# Exploring a minibinder's interface with a GyrI-like protein

The target was a GyrI-like domain-containing protein from Gemmatimonas sp.

Target sequence: MTDPRFEPCSAMLLAGIRCHHDLQAAPQQVPAQWEAFHATPLRQTQAVTYGVTCSFDAATQRLEYMCAVEVSSFDEVPEGTGRLRVPDMLCAVFPHVGPPHDIPATWGRAMHWLASNGRWEDAHMPNFERYDERMQCEIWLPVRESRVQG

Starting binder sequence: MSDSIETFEKFLSEFFSPDDELYRKVLKAYQEVTKEYLEKESSGNWDDDEDFYYAAASVALFLALLKALQRRKQ

In silico complex, binder last:
């Protein structure tokens, strides 16, 4: 396992399309959500986009996912626009190498690292994929130092 | 793309029992999504957009497992 890089993530204001999906419908709805987001004027304001895992409710099996760009103020976004305030976080960052269809494997490596590293644990904050202007993906996983070493 | 299923199964087997209901549901859905996109590829209906959409569909499924695992650690 290759150790991730660690990055402080300054607080961000994110705006875009923020939706709940039933787990069974998510494989069709999340791609459609991205397609709809790419068609918005808001998407055109930034080169970098974010796919944010806002929550998952295991009892109802509902995923809350957001396709977003960073904004400087929520005053500048149209009413009805999805919004999320991301706090200051420390993130373990996993760059994805290879074609987009292998991104789930990169998530798998991140999960395995989180479980096995011994020093860092999940910070229970929004995790996200970060897509640059060329659609290259990084996985940003919020972490904090474990209270129990090893 | 079927190599991705095997890779993910290998990583996830450390965290989920084969009897775990959420894990089985997600794995079945991922297999179904993968089959759908393999059919598109074999029929010549594959490009960079379709690759991203398969990634998005697949990631959505595995985010459920990630969050369930994180919650079990609380």

All structures and outcomes described here were predicted computationally, and none was verified by experiment.

## The front half of binder helix 3

Step 1 was Phe52→Ala, at a binder residue that rested against the target's Trp34, Tyr131 and Met135. The binder bearing it was predicted to engage the target far less tightly than the starting sequence, which remained the working design. The variant could not be placed reliably on the target. Probably a methyl group was too small to stand in for the ring among those hydrophobic side chains.

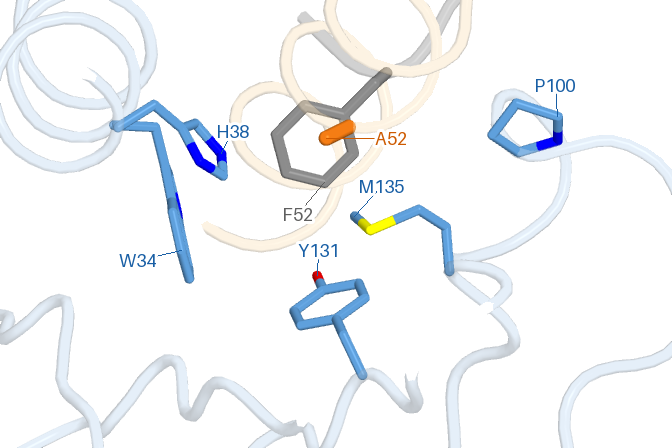
Binder Phe52→Ala, with the old side chain in gray, the new one in orange, and target residues including Trp34, Tyr131 and Met135 in blue. In every panel, a dashed line is a polar contact in that particular model; the discussion ignores those that don't recur across predictions.

Step 2 combined Phe52→Tyr, in that same pocket, with Ala64→Gly, where the alanine touched target Phe56. With both replacements, the binder was expected to bind far worse, and they were dropped. Tyr52 hydrogen-bonded to the backbone of target Met135 but left Trp34, while Gly64 hardly reached target Phe56. The hydroxyl may have displaced the ring, or glycine may have loosened the helix; this pair could not separate the two.

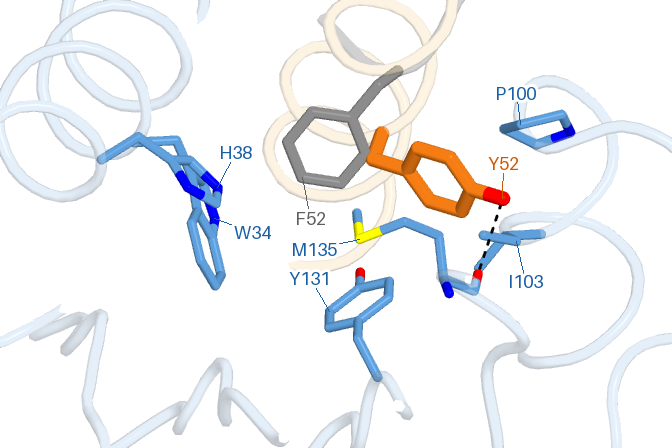
Binder Phe52→Tyr among target Trp34, Pro100, Ile103, Tyr131 and Met135.

Step 3 was Val59→Phe, where the valine lay against target Ile103, Pro104 and Trp107. Benchmarked against the working design, the variant ranked far lower for predicted binding and was discarded. No dependable bound arrangement emerged, suggesting that the site lacked room for a phenyl ring.

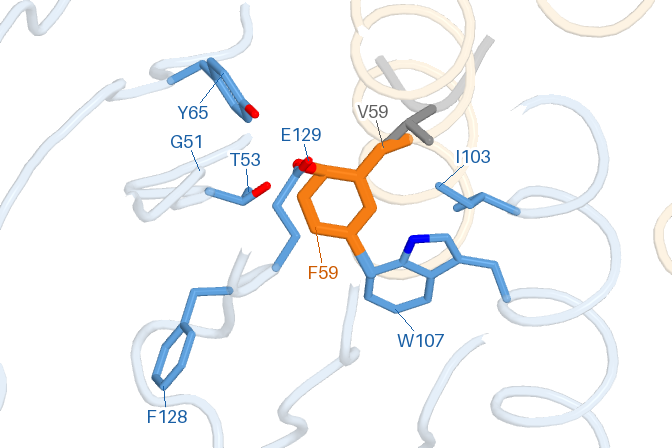
Binder Val59→Phe near target Tyr65, Ile103, Trp107 and Glu129.

Step 4 paired Lys25→Leu in helix 2 with Tyr53→Lys in helix 3. Lys25 had hydrogen-bonded to target Gln61, and Tyr53 had leaned on target Pro31 and Glu35. With these replacements, the modelled complex was far less stable, so neither was kept. Leu25 touched target Leu23 and Gln61 without the hydrogen bond, and Lys53 kept the tyrosine's neighbors but formed no salt bridge. Losing either the polar bond or the broad aromatic face could have been responsible.

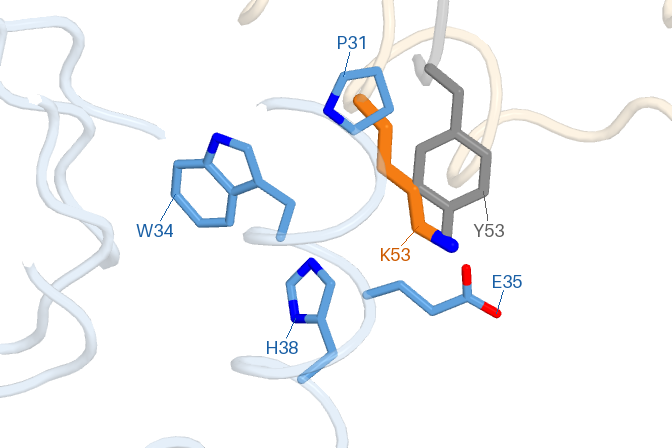
Binder Tyr53→Lys beside target Pro31, Trp34 and Glu35.

Step 5 introduced Ala55→Phe and Ala56→Glu, whose alanines touched target Pro100 and Pro31, respectively. The binder bearing both was predicted to engage the target far less tightly, and the working design stood. Its position on the target became uncertain. Crowding by the ring and burial of a charge on a nonpolar surface were both plausible causes.

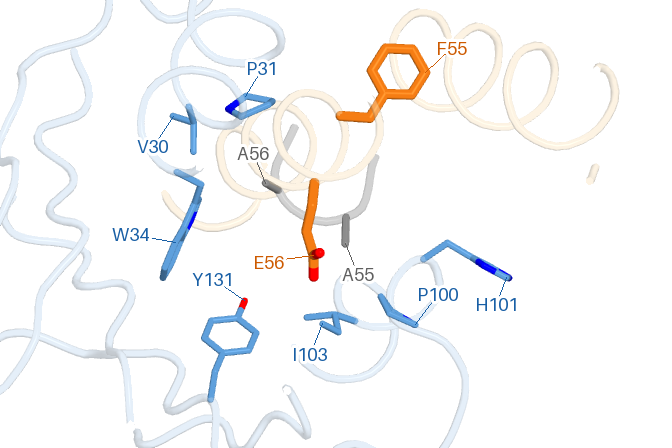
Binder Ala55→Phe and Ala56→Glu, overlaid on the earlier design's pose, with target Pro31, Trp34, Pro100 and Tyr131.

## The flanking helices and the middle of helix 3

Step 6 was Phe11→Thr in helix 1, where the ring covered target Gly108 and His112. With this replacement, the binder was expected to bind worse, and Phe11 stayed. Thr11 reached the same two residues, but binder Asp51 lost its hydrogen bonds to target His101. Threonine offers less surface and suits helices less well, either of which might have mattered.

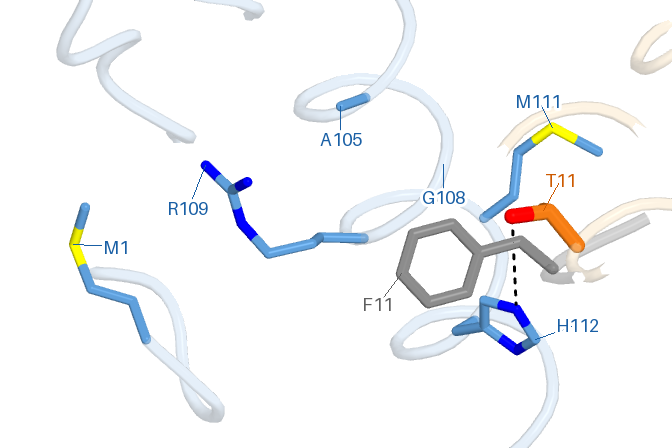
Binder Phe11→Thr near target Gly108, Arg109 and His112.

Step 7 combined Glu9→Val and Leu63→Ser. Binder Glu9 had no lasting target contact, whereas binder Leu63 sat against target Thr53, Tyr65 and Trp107. Compared with the working design, the variant ranked higher for predicted binding, and both replacements were carried forward. Ser63 still touched target Thr53 and now hydrogen-bonded to Trp107 and Asn127, while Val9 found no partner. A small hydroxyl plausibly suited these polar groups better than leucine did, although its contribution was never isolated from that of Val9.

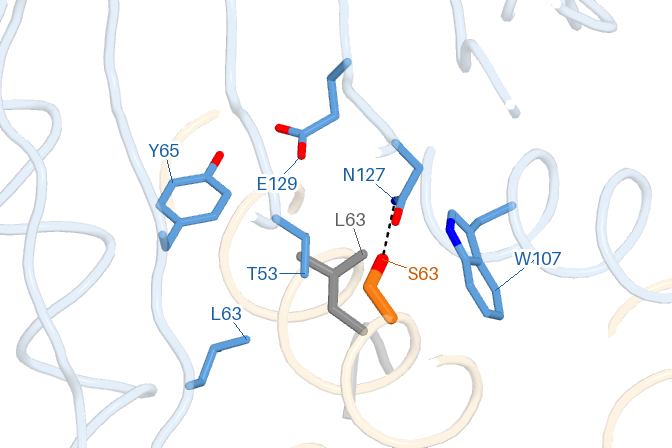
Binder Leu63→Ser among target Thr53, Tyr65, Trp107 and Asn127.

Step 8 tried Phe11→Tyr with Arg71→Val. In the updated working design, Phe11 only grazed target Met111 and Ala115, and Arg71 only brushed target Phe56 and Ala58. Once the binder acquired the pair, the computed complex was about as stable as before, and neither was adopted. Tyr11 rested on target His112, and Val71 had no persistent contact. Position 11 seemed to tolerate another aromatic ring, unless the two effects cancelled.

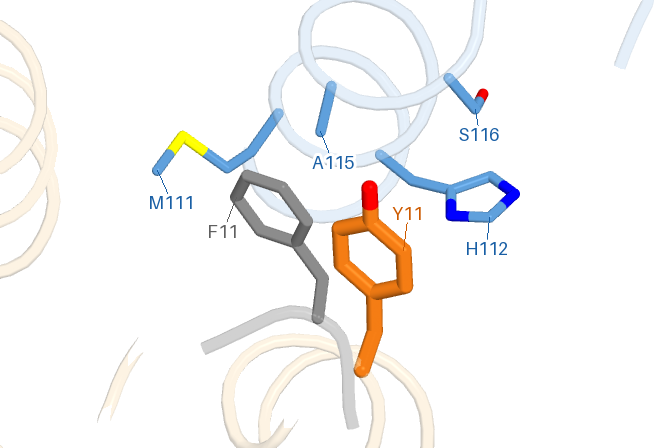
Binder Phe11→Tyr beside target Met111, His112 and Ala115.

Step 9 made Tyr30→Phe and Tyr37→Trp in helix 2. Tyr30 had no regular partner, while Tyr37 touched and hydrogen-bonded to target His101. The resulting binder was predicted to engage the target about as tightly as the working design, which was retained. Phe30 skimmed target Pro104, and Trp37 lay on target Pro100 and His101. Binder Glu41 picked up a hydrogen bond to that histidine, perhaps offsetting the one lost.

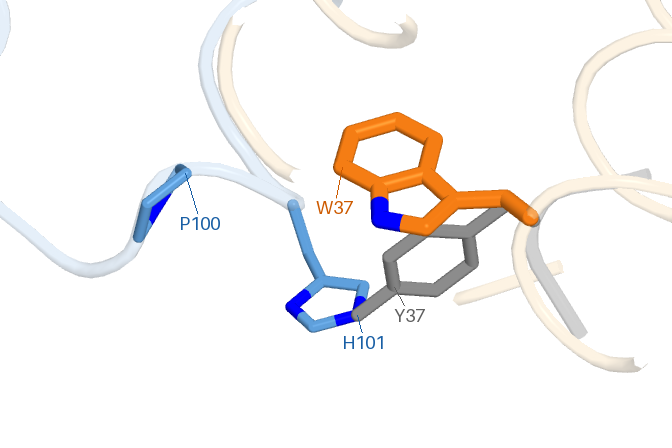
Binder Tyr37→Trp next to target Pro100 and His101.

Step 10 was Val59→Asn, with the valine by then touching target Trp107 and Glu129. With this replacement, the binder was expected to bind better, and it became the working design. Asn59 fitted against target Ile103 and Glu129 and hydrogen-bonded to Trp107 and Tyr131. Tryptophan and tyrosine carry an NH and a hydroxyl, so a pocket lined with them can offer polar partners. The compact amide probably satisfied those groups without the bulk of the phenylalanine tried earlier.

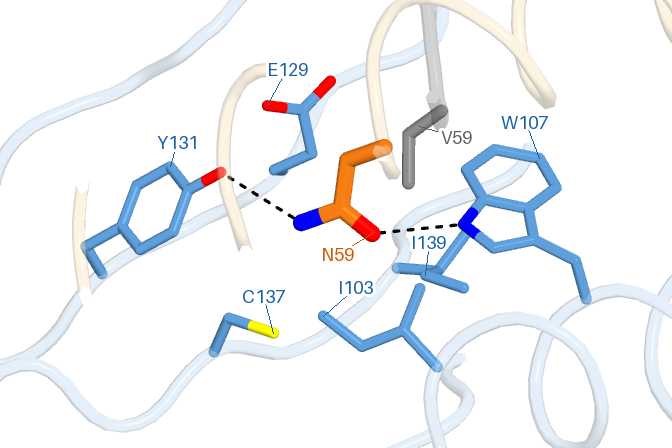
Binder Val59→Asn among target Ile103, Trp107, Glu129 and Tyr131.

## The interface edges and hydrophobic patches

Step 11 was Met1→Leu at the binder's N-terminus, which had no consistent target contact. Set against the working design, the variant ranked lower for computed binding and was dropped. Leu1 touched target His101. Binder Ser4 lost its hydrogen bonds to the backbone of target Asp102 and Ala105 and bonded to the Asp102 side chain instead. That rearrangement may have cost more than the new contacts supplied.

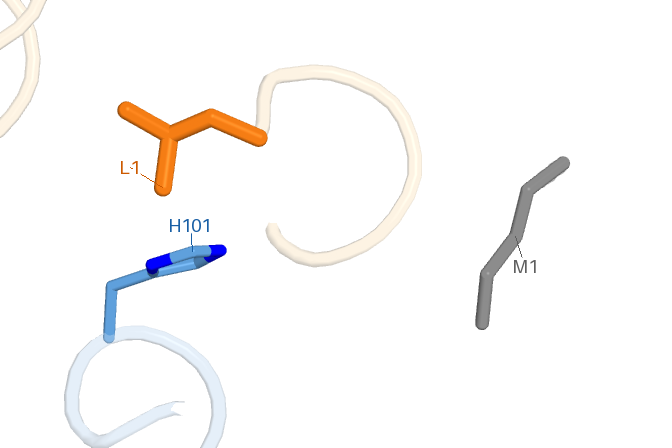
Binder Met1→Leu near target His101, with the old binder overlaid on the new pose.

Step 12 was Leu66→Ser in helix 3, where the leucine nestled among target Trp107, Met111 and Leu141. With serine there, the modelled complex was less stable, so leucine stayed. Of those three, Ser66 reached only Met111. Unlike binder Ser63, it found no hydrogen bond to the target, so it likely gave up hydrophobic packing for little return.

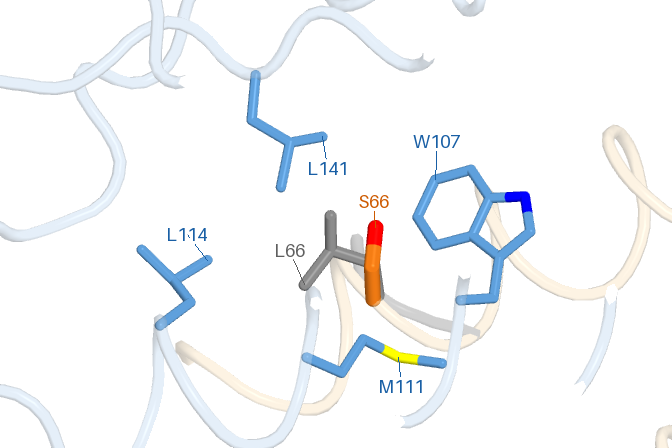
Binder Leu66→Ser facing target Trp107, Met111, Leu114 and Leu141.

Step 13 was Tyr53→Arg, where the ring lay along target Pro31, Trp34 and Glu35. The binder bearing arginine was predicted to engage the target about as tightly as before, and tyrosine was retained. Arg53 kept target Pro31 and formed a salt bridge with Glu35, perhaps compensating for the lost Trp34 contact. A positive charge was therefore tolerated here, though that did not settle which replacement had hurt in step 4.

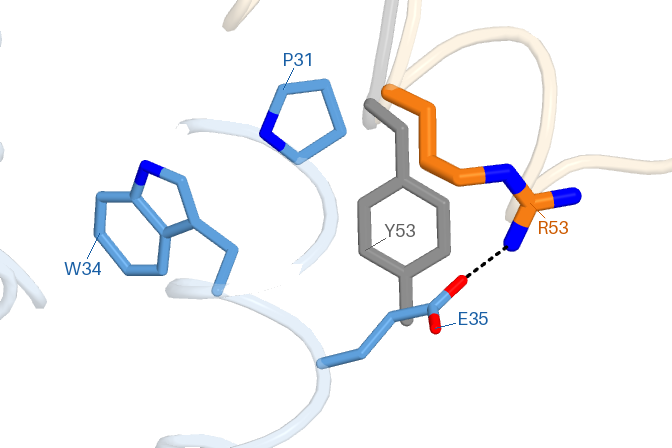
Binder Tyr53→Arg beside target Pro31, Trp34 and Glu35.

Step 14 was Leu12→Ile in helix 1, at a residue touching target Met111. With this replacement, the binder was expected to bind better, and Ile12 joined the working design. It touched the same methionine, and nothing changed elsewhere, so the contacts did not explain the gain.

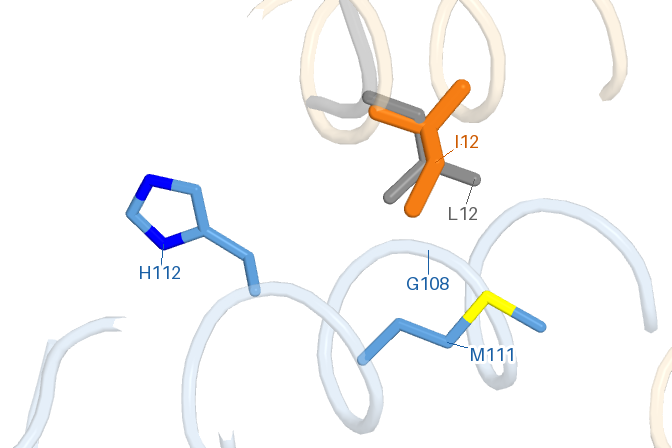
Binder Leu12→Ile near target Gly108, Met111 and His112.

Step 15 combined Phe62→Tyr and Gln70→Arg in helix 3. Phe62 had rested on target Pro104 and Trp107, and Gln70 on target Asp122. Benchmarked against the working design, the variant ranked lower for predicted binding and was set aside. Tyr62 additionally reached target Ile103, while Arg70 touched target His124 and formed a salt bridge with Asp122. However, binder Phe8 lost target Met111, and binder Ala56 lost target Trp34. Those shifts or the cost of burying a hydroxyl might have outweighed the additions, but neither replacement could be blamed alone.

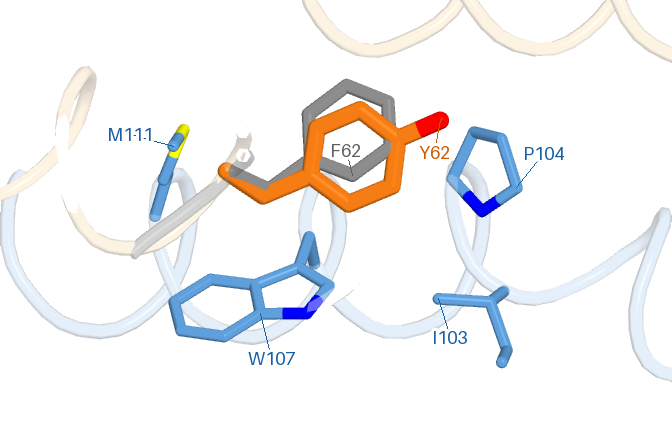
Binder Phe62→Tyr against target Ile103, Pro104 and Trp107.

Step 16 was Phe15→Tyr in the loop after helix 1, where the ring met target His112 and Ala115. After this replacement, the computed complex was about as stable as before, and Phe15 stayed. Tyr15 kept both contacts and added a hydrogen bond to target His112. That bond may simply have replaced comparable ones with water.

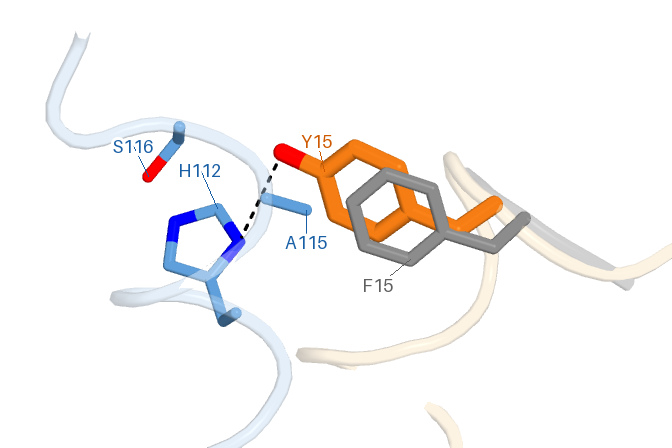
Binder Phe15→Tyr beside target His112, Ala115 and Ser116.

Step 17 was Phe52→Tyr by itself, with the phenylalanine enclosed by target Trp34, His38, Tyr131 and Met135. The binder bearing it was predicted to engage the target far less tightly, and it was rejected. Tyr52 again bonded to the backbone of target Met135, trading Trp34 and His38 for Pro100. The hydroxyl apparently drew the ring out of its seat. In this background, the large loss needed no help from the glycine of step 2.

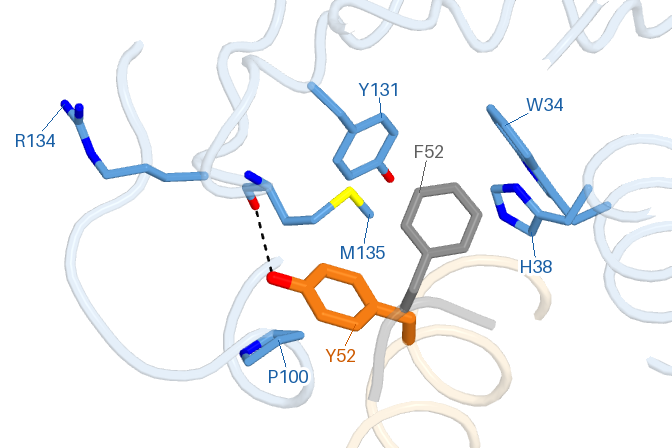
Binder Phe52→Tyr among target Trp34, His38, Pro100, Tyr131 and Met135.

## The interface as a whole

The best design carried Glu9→Val, Leu12→Ile, Val59→Asn and Leu63→Ser. It ranked far above the start for predicted binding, and its interface was modelled with confidence.

Final binder sequence: MSDSIETFVKFISEFFSPDDELYRKVLKAYQEVTKEYLEKESSGNWDDDEDFYYAAASNALFSALLKALQRRKQ

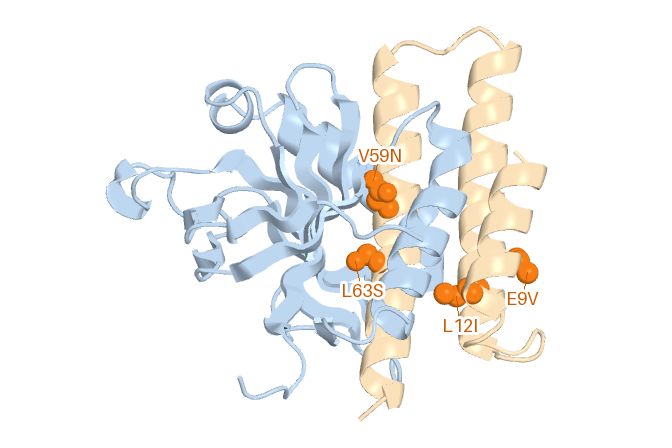
The final complex, with the target in pale blue, the binder in pale orange, and side chains that differ from the start as orange spheres.

The predictions favored an interface built on binder helix 3, with hydrophobic anchors on either side of a compact polar center. The anchors were Phe52, against target Trp34, His38, Tyr131 and Met135, and Leu66, against target Trp107, Met111 and Leu141. Between them, binder Asn59 hydrogen-bonded to target Trp107 and Tyr131. Binder Ser63, introduced only alongside Val9, bonded to target Thr53 and Asn127 in the final model.

On the binder's flank, the predictions preferred an aromatic ring at 11 and isoleucine over leucine at 12. They accepted either phenylalanine or tyrosine at 15, and either tyrosine or arginine at 53. They disfavored shrinking Phe52 or adding a hydroxyl to it, a bulky ring at 59, serine at 66 and leucine at 1. They also disfavored three pairs: Phe55 with Glu56, Leu25 with Lys53, and Tyr62 with Arg70. New polar contacts at the replaced residue accompanied better predicted binding at 59 and 63, but brought no net gain at 15, 52, 53 or 70.